Client: Which surface of the target does this antibody Fv cover?

Consultant: It covers a histidine-bearing loop, a short strand and a glutamate-rich helix of a bacterial mRNA interferase. Every structure and binding verdict here comes from computation, not experiment.

Client: The target sequence is: MVIQRGDVFWAELALATGSAPAGRRPVVVIQRDAINQSRFNSVVVVPLTSQIQHAHVSGNVLLHKNEANLPRPSVARATHVMVVDKSDLREKIGTLTRERLEEIVEAVCWVIGRGTITLPHELDTNEPWE

The starting Fv is: VH: QVQLQESGPGLVKPSETLSLTCTVSGFDISGYPLHWVRQAPGKGLEWLGVIITEESTAYNTPFTSRLTISVDTSKNQFSLKLSSVTAADTAVYYCARYYFQALDHWGQGTLVTVSS VL: EIVLTQSPDFQSVTPKEKVTITCRASQSVELAVHWYQQKPDQSPKLLIKHAYTLQSGIPSRFSGSGSGTDFTLTINSLEAEDAATYYCQQNFTALWTFGQGTKLEIK

Predicted structure:
Amino acid sequence: MVIQRGDVFWAELALATGSAPAGRRPVVVIQRDAINQSRFNSVVVVPLTSQIQHAHVSGNVLLHKNEANLPRPSVARATHVMVVDKSDLREKIGTLTRERLEEIVEAVCWVIGRGTITLPHELDTNEPWE
Amino acid sequence: QVQLQESGPGLVKPSETLSLTCTVSGFDISGYPLHWVRQAPGKGLEWLGVIITEESTAYNTPFTSRLTISVDTSKNQFSLKLSSVTAADTAVYYCARYYFQALDHWGQGTLVTVSS
Amino acid sequence: EIVLTQSPDFQSVTPKEKVTITCRASQSVELAVHWYQQKPDQSPKLLIKHAYTLQSGIPSRFSGSGSGTDFTLTINSLEAEDAATYYCQQNFTALWTFGQGTKLEIK
Repeated sequence: MVIQRGDVFWAELALATGSAPAGRRPVVVIQRDAINQSRFNSVVVVPLTSQIQHAHVSGNVLLHKNEANLPRPSVARATHVMVVDKSDLREKIGTLTRERLEEIVEAVCWVIGRGTITLPHELDTNEPWE
Repeated sequence: QVQLQESGPGLVKPSETLSLTCTVSGFDISGYPLHWVRQAPGKGLEWLGVIITEESTAYNTPFTSRLTISVDTSKNQFSLKLSSVTAADTAVYYCARYYFQALDHWGQGTLVTVSS
Repeated sequence: EIVLTQSPDFQSVTPKEKVTITCRASQSVELAVHWYQQKPDQSPKLLIKHAYTLQSGIPSRFSGSGSGTDFTLTINSLEAEDAATYYCQQNFTALWTFGQGTKLEIK
């Protein structure tokens, strides 16, 4: 099975324990292809929901019907970024455009934080010479 | 190039329905939540609502009984209808796109005056 | 409803000064606050999203900070073209709100 960044798959989350999302749902692969093609059995994904009424809330990205062959309008919930086993990925639905993938990735980066921040101007990197 | 442009009558009589259209270009209208925001003369910005799909909208609480937002994806247009208007609905009306977590592009705005 | 209260409502400022505008939320909105600039007779323009992130094309004299309930927009060394009204906005919930606005005038 070929797994590429930006691919949308049906995933089976049949965990016997825990309250995490379970059952069948689409997920977007956001993990770099270098890792996808490695011997690691895990994949970083963003789950989709068909509950679209909050698409405009921070951290959510609307995907329209037929985008990446999705059967209905869906929301990628960046706040619910998760790891799944490659064996939990089932049928490939489609692949997002680079622009749409980057929109989801930016939302995830906001949720988890990058190593780069905007500092207050008085803490700018160009401090006065002492 | 992303553009949004409001159009519609600049004068509406009290008790009638205010109707505006936003025509968009440079993006696929179906891929993004689309918003209406208004601004009464000399006042601040007021969020009116959003359309997510033809069947999914959310409206600011004061407008839930009077406001309808709709979309025509074949024309790259979305519209606002506000019923039973009064002088308090006189404002500049803006349409705007939700993209990368905020309203990144706004229309020019169109003034609607509610007067006899 | 999440109310955003800006301070001050008005400020008359001298060019080159540092200007600080605050936005206080009635409950935590985490980082889901965005800042817009509106010059006279113009549409609003996005400056900062998610409290900190400066939009492309916005001068580096603008910065944002804060989280939870207290947020700040800072203009380091004010320029004449920065005379405008500034709004904070939250989308932490599906019911969006704007602050009442802060008008900056050049003295």

Consultant: Numbering is sequential along each chain. H: and L: mark the binder's heavy and light chains; unprefixed residues are the target's. The baseline is the best design so far.

Client: Do H:p.Gly31Leu, H:p.His35Tyr and H:p.Ala58Tyr together improve binding?

Consultant: No, predicted binding is far worse. Originally, the H:Gly31 backbone hydrogen-bonds to Arg100, H:His35 rests against His56, and H:Ala58 grazes it. The variant cannot be placed reliably, so crowding by larger side chains is only a guess.

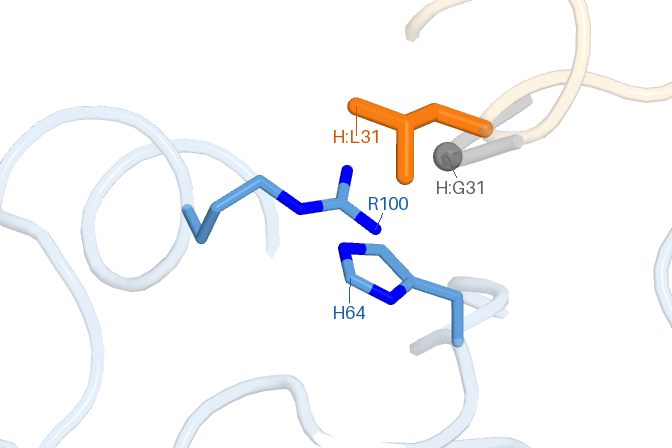
H:p.Gly31Leu near His64 and Arg100, with the old side chain gray, the new orange and target residues blue. The close-ups each come from a single predicted structure, whose polar contacts are dashed; the text goes by what most predictions agree on, which may be fewer bonds.

Client: Should L:p.Phe92Tyr, L:p.Ala94Asp and L:p.Trp96Leu give weaker binding than the baseline?

Consultant: Yes, weaker binding is expected. L:Tyr92 still skims Val57, and L:Asp94 adds a hydrogen bond to His54. L:Leu96 contacts His56 but lacks tryptophan's donor for bonding to its backbone, a plausible cost this trial cannot isolate.

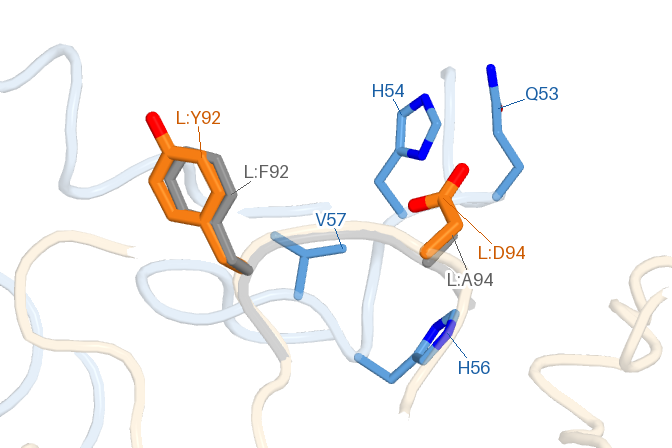
L:p.Ala94Asp and L:p.Phe92Tyr near His54, His56 and Val57.

Client: Is H:p.Tyr32Val with H:p.Phe100Val an upgrade?

Consultant: No, a predicted downgrade. H:Val32 grazes Leu62 but no longer reaches the helix. H:Val100 keeps contact with Glu103 and Glu106, losing Glu102 and a backbone hydrogen bond to Glu103. Valine may be too short at either position.

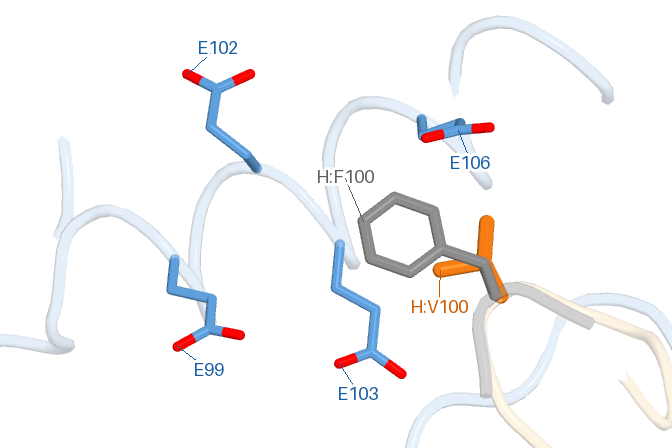
H:p.Phe100Val beside Glu102, Glu103 and Glu106.

Client: Is binding worse or better with L:p.Asn91Pro?

Consultant: Better, as modelled, and this becomes the baseline. Proline gives up asparagine's hydrogen bond to the His56 backbone but keeps the backbone pairing with Ser58 and adds another backbone bond to that serine. L:His50 also settles against Ser58. Proline's rigid ring may hold the binder's loop in a suitable shape.

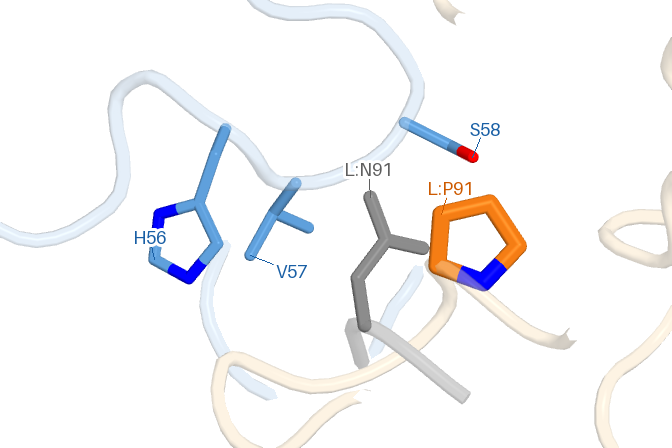
L:p.Asn91Pro alongside His56, Val57 and Ser58.

Client: Is H:p.Thr53Val with L:p.Ala94Leu beneficial, detrimental or neutral?

Consultant: Neutral, by prediction, so neither is kept. H:Val53, shaped much like threonine, retains the contacts with Ile52 and Pro73. L:Leu94 preserves the backbone bond to His56 and adds packing against His54, without evident net benefit.

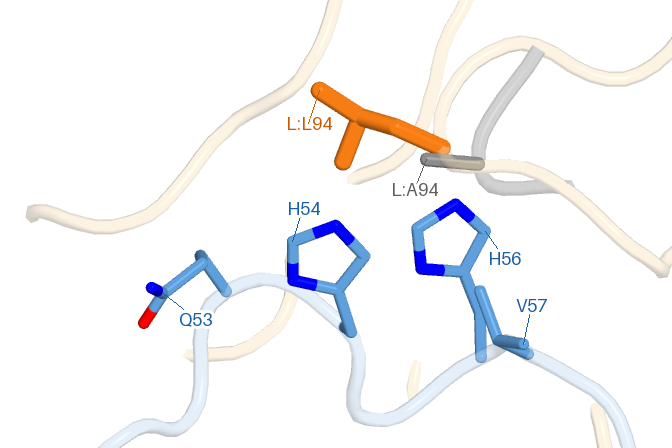
L:p.Ala94Leu near His54 and His56.

Client: Judge H:p.Val50Met: does binding drop?

Consultant: Yes, predicted binding drops sharply. Both side chains meet His56, but neighbouring binder residues lose contacts with Ile52, Gln53 and Ala55. A new Pro73 contact and a hydrogen bond from H:Tyr98 to the His56 backbone do not compensate. The longer methionine probably disturbs a snug fit.

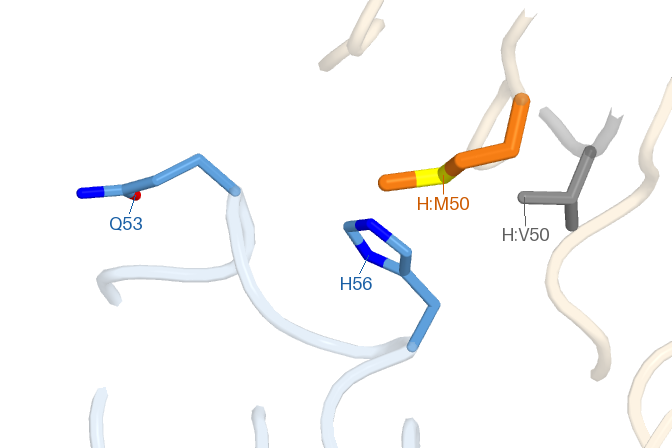
H:p.Val50Met beside Gln53 and His56.

Client: Does H:p.Pro33Tyr make the Fv bind better?

Consultant: No, it is predicted to bind worse. Tyrosine keeps proline's contacts with Ala55 and Leu62 and hydrogen-bonds to the Ala55 backbone. Elsewhere, a Trp110 contact appears, but packing against Glu103 and Gly59 and a bond to Thr118 are lost. Accommodating the larger ring may shift the interface.

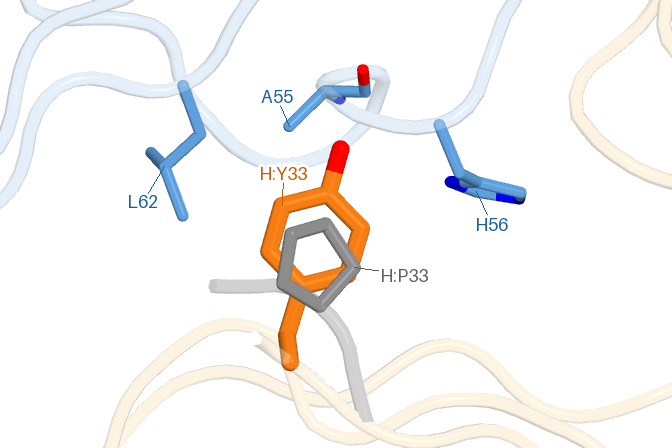
H:p.Pro33Tyr with Ala55, His56 and Leu62.

Client: Should a variant with H:p.Tyr98Asn, L:p.Pro91Ser and L:p.Ala94His bind worse than the baseline?

Consultant: Yes, far worse in the prediction. L:Ser91 adds a hydrogen bond to Ser58 and L:His94 leans on His54, but H:Asn98 hardly reaches His56, where tyrosine packed. Despite other new contacts, H:Tyr99 loses its hold on Glu99, and H:Phe100 its bond to Glu103. Losing the aromatic ring or proline's rigidity could each matter.

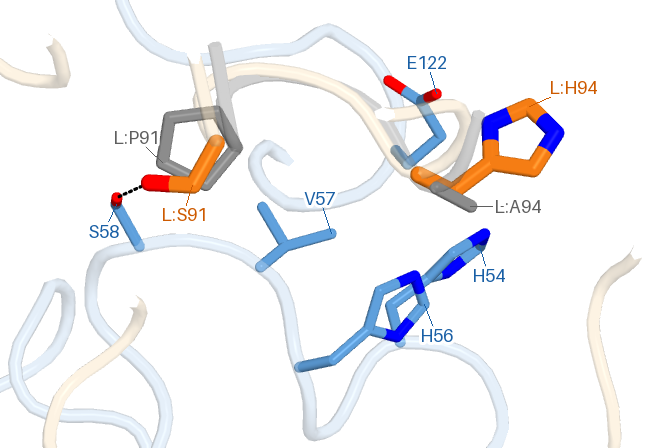
L:p.Ala94His and L:p.Pro91Ser near His54, His56 and Ser58.

Client: Is L:p.Phe92Thr with L:p.Trp96Tyr an upgrade?

Consultant: Yes, a predicted upgrade, and both carry forward. L:Thr92 loses phenylalanine's Pro120 contact and only brushes Val57, while L:Glu30 releases Thr118. L:Tyr96 preserves tryptophan's packing and hydrogen bond with His56, and H:Tyr98 gains bonds to the Val57 and Asn60 backbones. The smaller aromatic may let the target loop seat better, though neither mutation is tested alone.

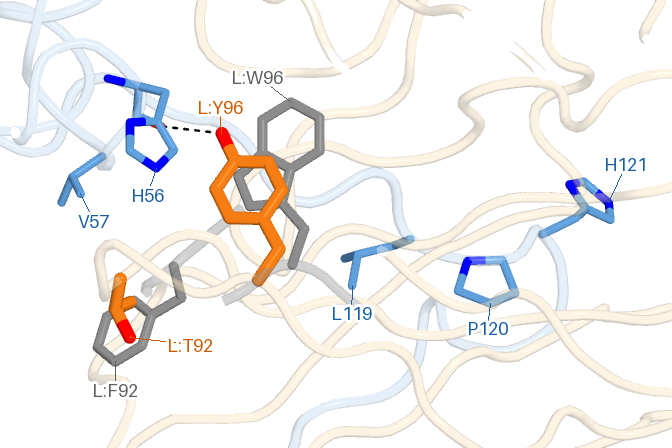
L:p.Phe92Thr and L:p.Trp96Tyr with His56, Val57 and Pro120.

Client: Is binding worse or better with L:p.Thr92Tyr and L:p.Ala94Ser?

Consultant: Neither; computed binding is about unchanged, and the baseline stays. L:Tyr92 grazes Ser58 as well as Val57. The L:Ser94 hydroxyl adds a hydrogen bond to His54, while the backbone bond to His56 persists.

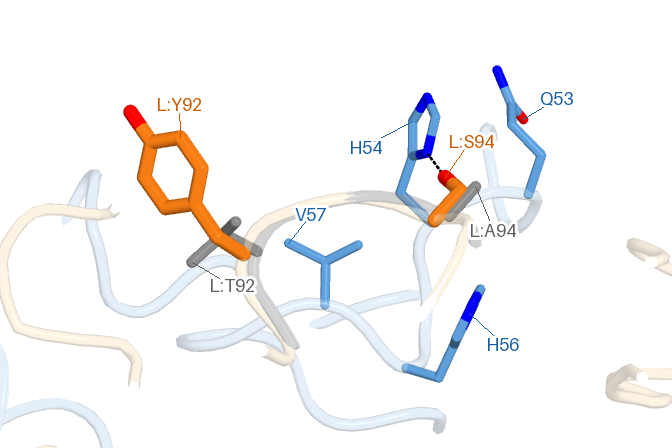
L:p.Ala94Ser and L:p.Thr92Tyr near His54, His56 and Val57.

Client: Choose one label for L:p.Leu31Gly, L:p.Gln55Ala and L:p.Ala94Ser together: beneficial, detrimental or neutral.

Consultant: Beneficial, as predicted, so all three join the baseline. L:Gly31, like leucine, scarcely meets Trp110, and neither L:Gln55 nor L:Ala55 engages the target consistently. L:Ser94 again bonds to His54, but that brings no net gain in the previous trial, so the contacts leave this improvement unexplained.

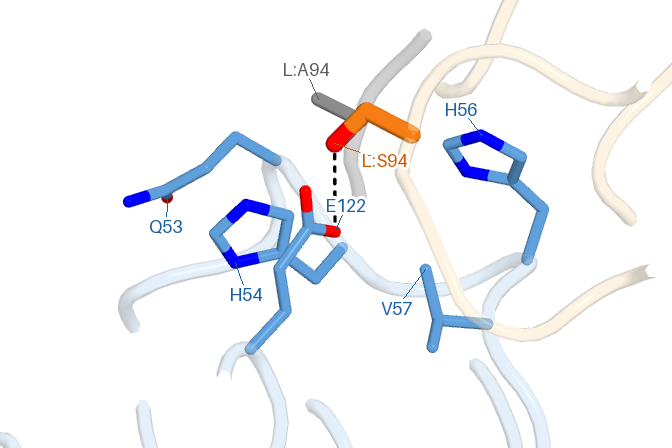
L:p.Ala94Ser beside His54 and His56.

Client: Judge L:p.Thr93Ser: does binding drop?

Consultant: No, modelled binding holds steady, and the baseline keeps threonine. Either residue only skims His56 and Val57, suggesting that threonine's extra methyl contributes little.

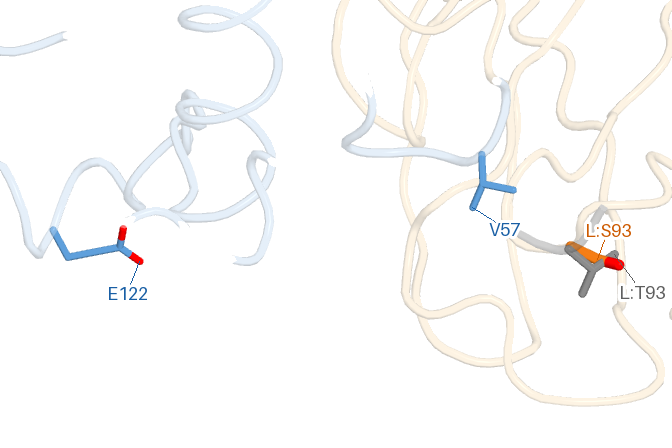
L:p.Thr93Ser with Val57 and Glu122.

Client: Do H:p.Ile52Phe and H:p.Phe100Tyr improve binding?

Consultant: No, expected binding is worse. H:Phe52 keeps Gln53 and Ala55 but trades the target's Ile52 and Leu62 for His56. H:Tyr100 reproduces phenylalanine's helix contacts, so the lost hydrophobic packing is the likelier cause.

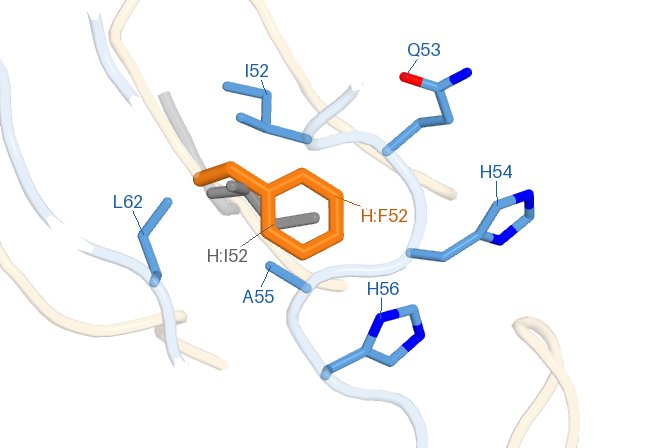
H:p.Ile52Phe among the target's Ile52, Gln53, Ala55, His56 and Leu62.

Client: Should H:p.Ile52Thr, H:p.Phe100Asn and L:p.His50Leu weaken binding relative to the baseline?

Consultant: Yes, the predicted loss is large. The smaller H:Thr52 retains only Leu62. H:Asn100 gains a hydrogen bond to Glu106 but stops packing against it and Glu102. L:Leu50 keeps Trp110 but loses histidine's packing and hydrogen bond with Ser58. All three may contribute.

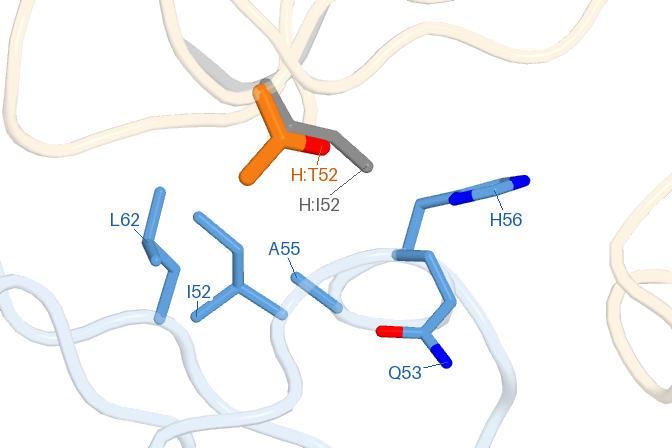
H:p.Ile52Thr among the target's Ile52, Gln53, Ala55 and Leu62.

Client: Which design is best overall?

Consultant: The one carrying L:p.Leu31Gly, L:p.Gln55Ala, L:p.Asn91Pro, L:p.Phe92Thr, L:p.Ala94Ser and L:p.Trp96Tyr. It is predicted to bind far better than the start, with a confidently modelled interface.

Its sequence is: VH: QVQLQESGPGLVKPSETLSLTCTVSGFDISGYPLHWVRQAPGKGLEWLGVIITEESTAYNTPFTSRLTISVDTSKNQFSLKLSSVTAADTAVYYCARYYFQALDHWGQGTLVTVSS VL: EIVLTQSPDFQSVTPKEKVTITCRASQSVEGAVHWYQQKPDQSPKLLIKHAYTLASGIPSRFSGSGSGTDFTLTINSLEAEDAATYYCQQPTTSLYTFGQGTKLEIK

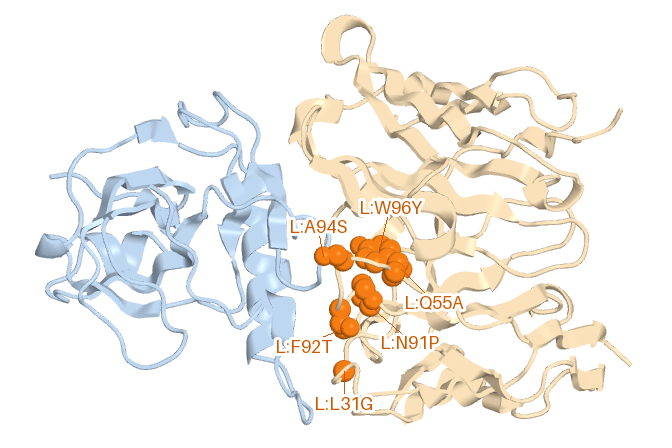
The final complex, with the target pale blue, the binder pale orange and changed side chains as orange spheres.

Client: What does this target want from a binder?

Consultant: The predictions favor enclosing His56 with compact H:Pro33 and H:Val50 and the rings of H:His35, H:Tyr98 and L:Tyr96, both tyrosines hydrogen-bonding to the target's backbone. They favor rigid L:Pro91 and polar L:His50 at Ser58, and branched, hydrophobic H:Ile52 against the target's Ile52 and Leu62. Along the helix, aromatic H:Tyr99 and H:Phe100 cover the glutamates, while positive L:Lys49 pairs with Glu106.

They argue against extra bulk at H:Pro33 or H:Val50 and, less certainly because those mutations come in groups, against replacing H:Ile52 or removing the rings of H:Tyr98, H:Phe100 or L:Tyr96. An added hydrogen bond is a poor bet when it costs existing packing.